Scientist: The starting design is an antibody Fv against a bacterial protein containing a calcium/calmodulin-dependent protein kinase II association domain.

The target, possibly one domain of that protein: MTKRSQQEVMETLERLLHAIYCQDIDTYRELVADDVSSFEAETPARIDTLDFHLHYMRQQKVVRPPSAQYRLDIVNPRVQVYGNVAIATYTLVVTRSGENGILFTTTNETRVFVREDGRWLMVHFHKTPIGSYTA

The starting Fv: VH: QVQLVQSGAEVKKPGASVKVSCKAFGYTFTLYAIHWVRQAPGQGLEWVGWILPYNGKTKYAQKFQGRVTMTRDTSISTAYMELSRLRSDDTAVYYCARGRGVGLSFSFGVWGQGTMVTVSS VL: DIQMTQSPSSVSASVGDRVTIACRASQDIWFMLNWYQQRPGKAPQLLIYAASYLQSGVPSRFSGSGSGTDFTLTINSLQPEDFATYYCQQQLLEPLTFGGGTKLEIK

How does it sit?

Colleague: Every structure and binding effect here is a computed best guess, not a measurement. H: and L: mark the heavy and light chains, each numbered sequentially; unprefixed residues are the target's.

The heavy chain covers a helix bearing Glu14, Arg15, His18 and Cys22, and its CDR-H3 loop reaches the strand containing Arg71 and Ile74. The light chain lies against nonpolar strand residues, including Val75, Val93, Ile102 and Phe104. Each step modifies the best design so far, the parent sequence.

Scientist: What comes of H:p.Lys57Thr with L:p.Met32Phe? The lysine grazes Pro66 and Gln69, and the methionine rests on Phe104.

Colleague: Predicted affinity rises, and both substitutions carry forward. H:Thr57 makes no lasting contact, while L:Phe32 spans Val93 and Phe104. The ring probably covers this nonpolar patch better, though its contribution isn't isolated.

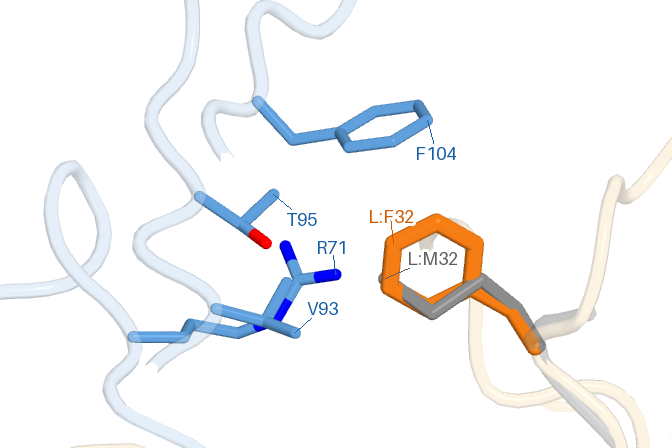
L:p.Met32Phe near Val93 and Phe104, with the old side chain gray, the new one orange and target residues blue. Each close-up shows one of several predicted models, with close polar atoms joined by dashes; the description keeps to bonds found in a majority of the models.

Scientist: And H:p.Gly103Ile with L:p.Trp30Pro? The glycine scarcely reaches His18; the tryptophan covers Phe104 and Ala135.

Colleague: This is far superior by the score and becomes the parent sequence. H:Ile103 nestles against His18, Tyr21, Cys22 and Leu72, while L:Pro30 keeps only Phe104. H:Leu104 gains a backbone hydrogen bond with Leu72, and H:Ser105 bonds to Asp73. Isoleucine plausibly fills space between helix and strand, steadying CDR-H3.

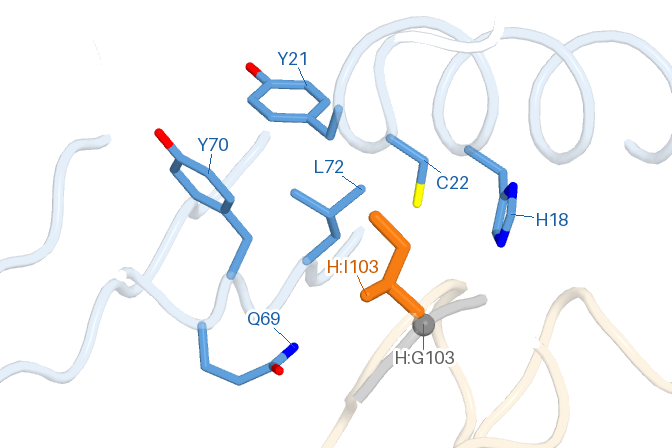
H:p.Gly103Ile beside His18, Tyr21, Cys22 and Leu72.

Scientist: H:Tyr54 leans on His18 and Cys22, and H:Ser107 brushes Asp73. What about H:p.Tyr54His plus H:p.Ser107His?

Colleague: Predicted affinity falls sharply. H:His107 hydrogen-bonds to Asp73, but H:His54 hardly meets the helix. Lost packing or the cost of burying a polar histidine may outweigh the new bond.

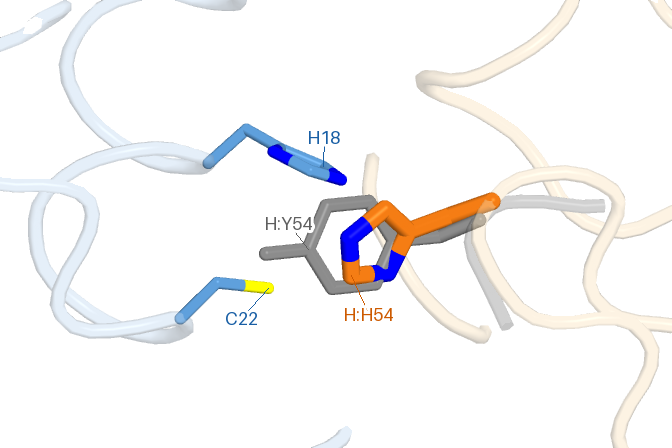
H:p.Tyr54His with His18 and Cys22.

Scientist: Take H:p.Phe106Glu, H:p.Ser107Tyr and L:p.Tyr49Leu. The phenylalanine lies on Arg71, the serine skims Asp73, and the framework tyrosine touches Val75 and hydrogen-bonds to the backbone of Asn76.

Colleague: The variant is far inferior by the score. It has no reliably predicted placement, so contacts can't tell us why.

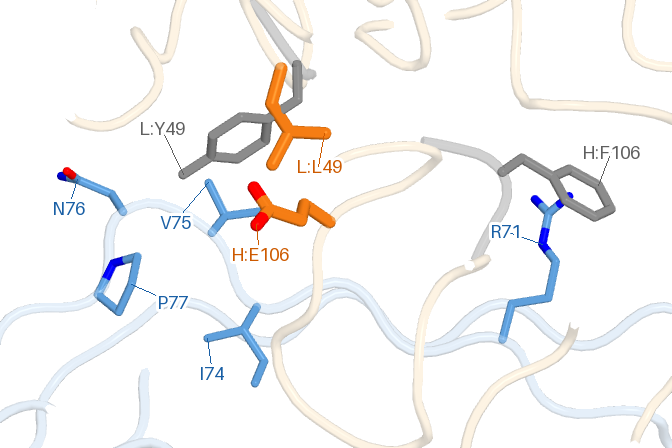
L:p.Tyr49Leu and H:p.Phe106Glu overlaid on the parent's pose, near Arg71, Val75 and Asn76.

Scientist: How about H:p.Leu52Thr with H:p.Ile103Met? The leucine just reaches Gln69; the isoleucine contacts His18, Tyr21, Cys22 and Leu72.

Colleague: Predicted affinity falls steeply. The pose shifts, H:Thr52 has no steady partner, and H:Met103 retains only Cys22 and Leu72. Flexible methionine may brace the helix less well than branched isoleucine.

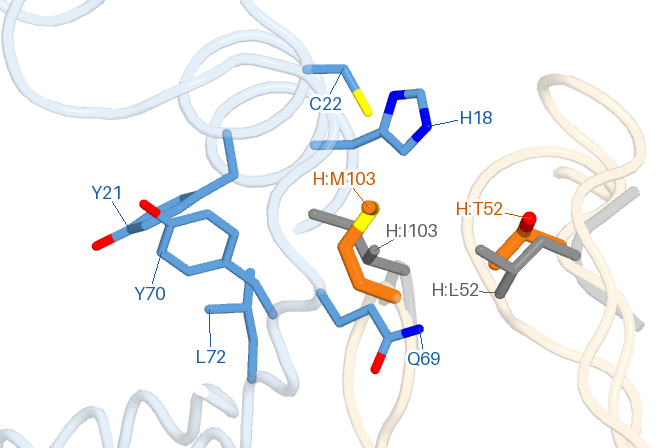
H:p.Ile103Met and H:p.Leu52Thr among His18, Tyr21, Cys22, Gln69 and Leu72.

Scientist: The next step combines H:p.Tyr54Asp, H:p.Thr57Lys and L:p.Pro30Phe. The tyrosine meets His18 and Cys22, the threonine nothing consistently, and the proline Phe104.

Colleague: Predicted affinity rises, and all three enter the parent sequence. The restored H:Lys57 hydrogen-bonds to Gln69, L:Phe30 covers Phe104 and Ala135, and L:Phe31 reaches Thr106. H:Asp54 only grazes His18, so either those gains compensate or the tyrosine's packing matters little.

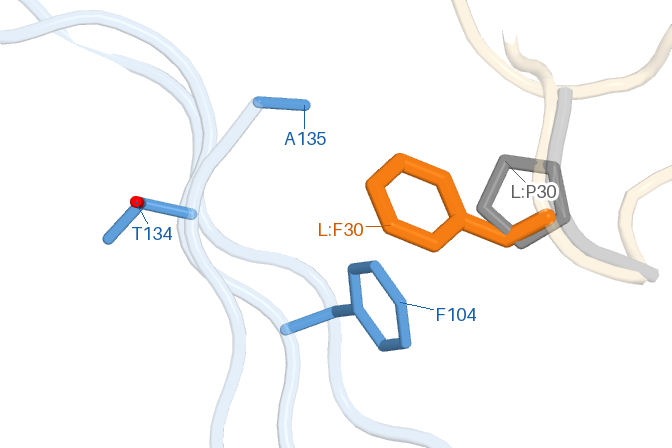
L:p.Pro30Phe beside Phe104, Thr134 and Ala135.

Scientist: H:Val102 sits against Glu14 and His18, and H:Phe106 against Arg71. What do H:p.Val102Ile and H:p.Phe106Ile do?

Colleague: By the score, the pair is far inferior. H:Ile102 adds Leu17 and Leu72, and H:Ile106 still meets Arg71, but H:Ile103 loses Tyr21 and Cys22, and the bond to Gln69 disappears. The bulkier H:Ile102 may displace its neighbour.

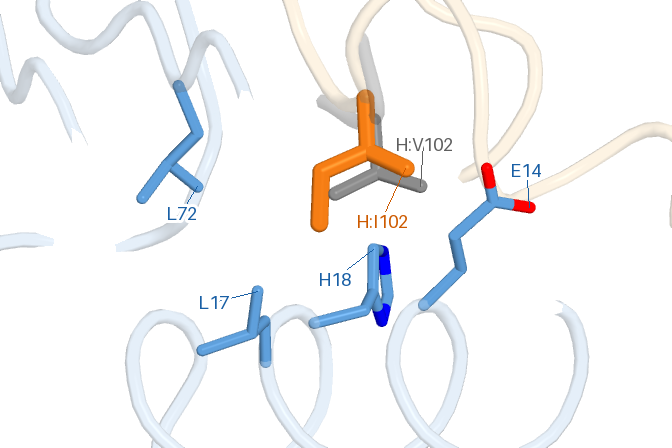
H:p.Val102Ile with Glu14, Leu17, His18 and Leu72.

Scientist: And H:p.Ile103Ser with H:p.Phe106Glu? The isoleucine now touches His18, Tyr21 and Cys22, and the phenylalanine Arg71.

Colleague: There is a large fall in predicted affinity. H:Glu106 forms a salt bridge with Arg71, but H:Ser103 makes only glancing contact, and hydrogen bonds to Gln69, Arg71 and Leu72 are lost elsewhere. The charge pair apparently cannot replace that packing and bonding.

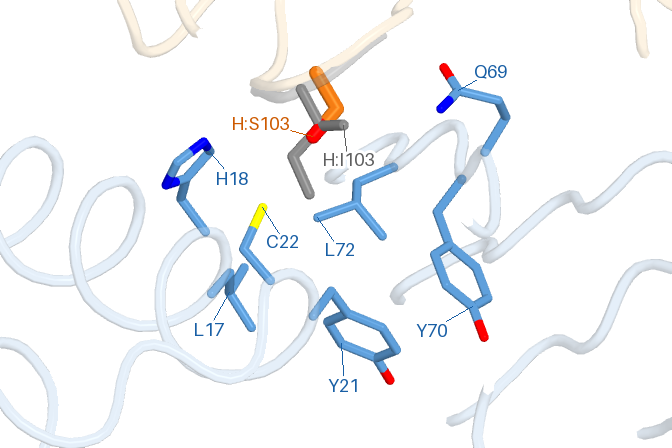
H:p.Ile103Ser near His18, Tyr21, Cys22 and Leu72.

Scientist: Consider H:p.Leu31Thr, H:p.Phe106Tyr and L:p.Phe32Trp. The leucine contacts Arg15 and His18, H:Phe106 contacts Arg71, and L:Phe32 bridges Val93 and Phe104.

Colleague: That is inferior by the score. H:Thr31 trades Arg15 for Glu14, and H:Tyr106 keeps Arg71. L:Trp32 adds Asp73 and a hydrogen bond to Tyr133, but L:Phe30 and L:Phe31 both leave Phe104, and the latter leaves Val93 too. The larger ring possibly crowds them out.

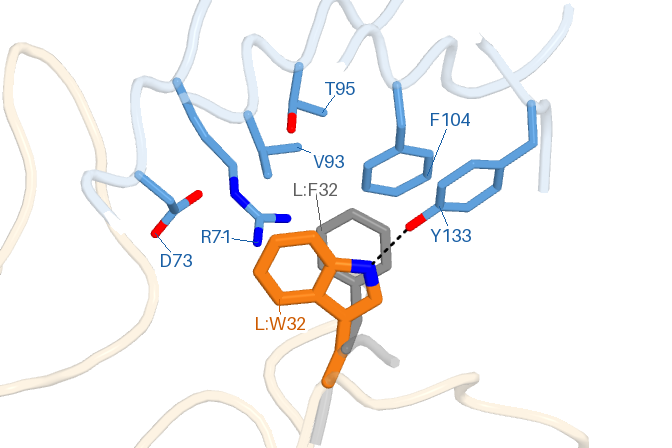
L:p.Phe32Trp among Asp73, Val93, Phe104 and Tyr133.

Scientist: What of H:p.Gly109Ala and L:p.Gln91Ser? The glycine has no regular target contact; the glutamine's backbone hydrogen-bonds to Arg71.

Colleague: Predicted affinity is essentially unchanged, and the parent sequence stays. H:Ala109 remains uninvolved and L:Ser91 keeps the bond, presumably because it needs no particular side chain.

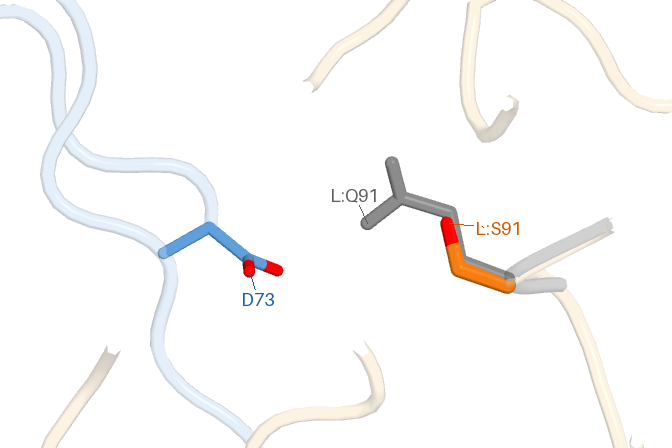
L:p.Gln91Ser beside Asp73.

Scientist: And H:p.Leu31Tyr with L:p.Leu93Ile? The first leucine rests on Arg15 and His18, the second on Ile102.

Colleague: They come out about level by the score, so neither is kept. Both new residues hold the same partners, suggesting some latitude in shape.

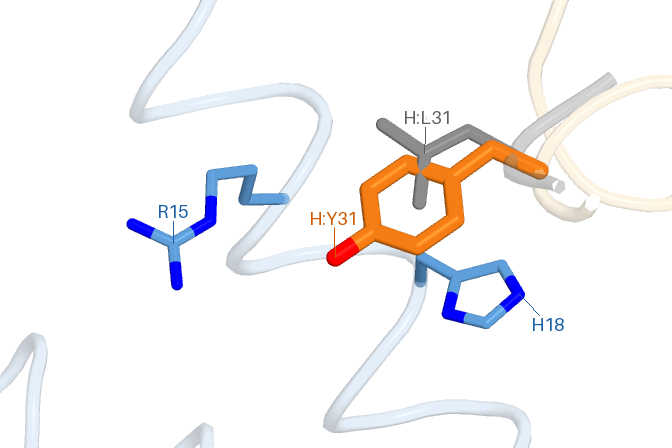
H:p.Leu31Tyr with Arg15 and His18.

Scientist: Now H:p.Leu104Ile, H:p.Phe106Gly and L:p.Leu92Tyr. H:Leu104 touches Gln69 and Arg71 and pairs backbones with Leu72. Arg71 also meets the phenylalanine's ring and L:Leu92's backbone.

Colleague: Predicted affinity falls. H:Ile104 keeps only Gln69, H:Gly106 loses contact, and L:Tyr92 lies on Phe104 instead. H:Ile103 also slips off His18 and Tyr21. A looser hold on both strand and helix is the likely cost.

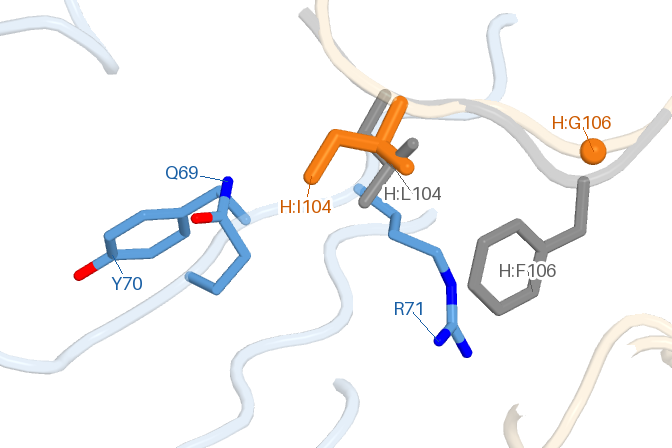
H:p.Leu104Ile and H:p.Phe106Gly along Gln69, Tyr70 and Arg71.

Scientist: What follows from H:p.Trp50Ser, L:p.Phe30Leu and L:p.Phe32Leu? The tryptophan brushes Gln69, while the phenylalanines share Phe104 and reach Ala135 and Val93 respectively.

Colleague: The result is far inferior by the score. H:Ser50 has no stable contact, L:Leu30 moves to Tyr133, L:Leu32 loses Val93, and L:Phe31 leaves Phe104. Leucines probably cover this surface less fully than flat rings, though losing the tryptophan may also matter.

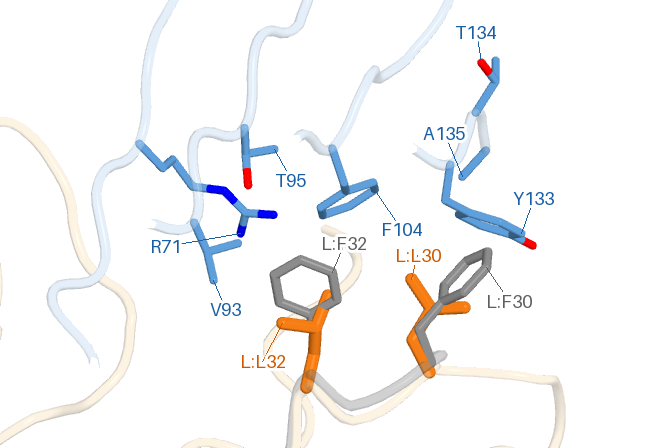
L:p.Phe32Leu and L:p.Phe30Leu near Val93, Phe104, Tyr133 and Ala135.

Scientist: With H:Ile103 on His18, Tyr21 and Cys22, and L:Phe32 on Val93 and Phe104, how do H:p.Ile103Leu and L:p.Phe32Ser fare?

Colleague: Predicted affinity falls a long way. H:Leu103 keeps those partners and adds Leu72, but L:Ser32 disengages, and its neighbouring rings lose some packing. That points toward the small, polar serine without clearing the leucine.

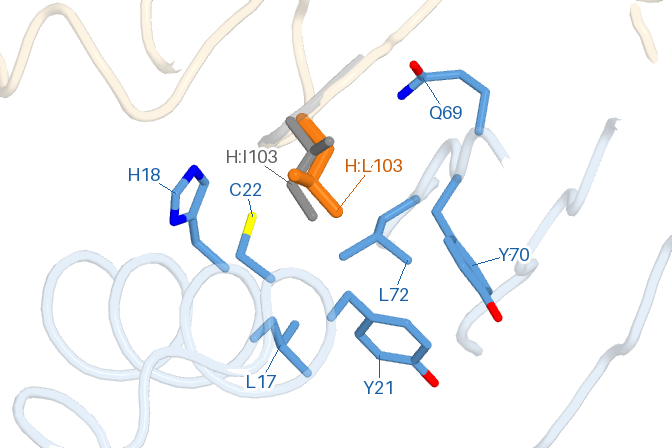
H:p.Ile103Leu beside His18, Tyr21, Cys22 and Leu72.

Scientist: And H:p.Val102Leu with L:p.Tyr49Phe? The valine meets Glu14 and His18; the tyrosine meets Val75 and bonds to Asn76.

Colleague: This step is far inferior by the score. L:Phe49 keeps Val75 but lacks the hydroxyl for the bond. H:Leu102 trades His18 for Leu17 and Leu72, taking over H:Leu104's backbone pairing, and H:Ile103 loses His18. Either the rearranged loop or the missing hydroxyl could be responsible.

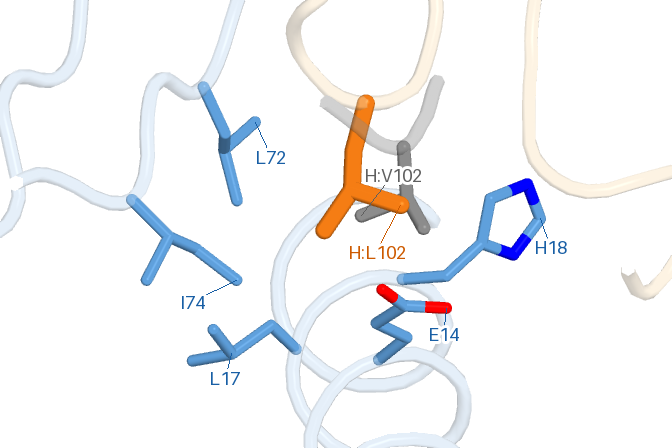
H:p.Val102Leu among Glu14, Leu17, His18 and Leu72.

Scientist: What about L:p.Tyr49Ile, L:p.Tyr53Gln and L:p.Leu92Trp? Both tyrosines engage Val75 and Asn76, and the leucine's backbone bonds to Arg71.

Colleague: Predicted affinity falls heavily. The modelled placement is too uncertain to give contacts or a cause.

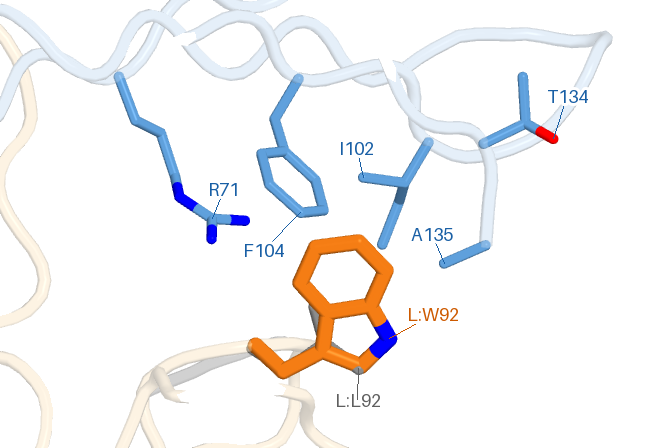
L:p.Leu92Trp overlaid on the parent's pose, near Arg71, Ile102 and Phe104.

Scientist: Which design ranks highest overall?

Colleague: The one from the sixth step, differing from the start by H:p.Tyr54Asp, H:p.Gly103Ile, L:p.Trp30Phe and L:p.Met32Phe. It is far superior to the start by the score, with a confidently predicted interface.

Its sequence: VH: QVQLVQSGAEVKKPGASVKVSCKAFGYTFTLYAIHWVRQAPGQGLEWVGWILPDNGKTKYAQKFQGRVTMTRDTSISTAYMELSRLRSDDTAVYYCARGRGVILSFSFGVWGQGTMVTVSS VL: DIQMTQSPSSVSASVGDRVTIACRASQDIFFFLNWYQQRPGKAPQLLIYAASYLQSGVPSRFSGSGSGTDFTLTINSLQPEDFATYYCQQQLLEPLTFGGGTKLEIK

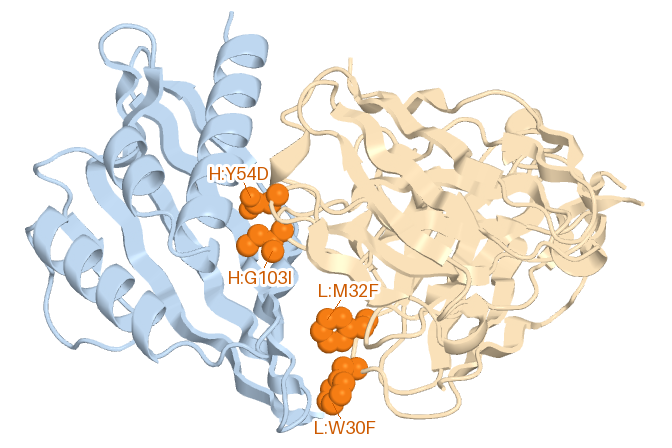
The whole final complex, with the target pale blue, the binder pale orange and side chains that differ from the start as orange spheres.

Scientist: So what does this target want from a binder?

Colleague: The substitutions come in groups, so single-position preferences are inferences. The predictions favor a branched, nonpolar H:Ile103 against His18, Tyr21 and Cys22, beside a compact H:Val102. Along the strand, they favor H:Leu104 pairing with Leu72, H:Ser105 bonding to Asp73 and an aromatic H:Phe106 on Arg71. On the light chain, they favor the rings of L:Phe30, L:Phe31 and L:Phe32 over Val93 and Phe104, with L:Tyr49 offering a ring to Val75 and a hydroxyl to Asn76.

H:Leu31, H:Gly109, L:Gln91 and L:Leu93 appear to tolerate some change. The predictions argue against enlarging H:Val102, making H:Ile103 polar or more flexible, replacing H:Phe106 or L:Tyr49, and shrinking or enlarging L:Phe32. Extra contacts are not expected to help when they dislodge the neighbours that carry the interface.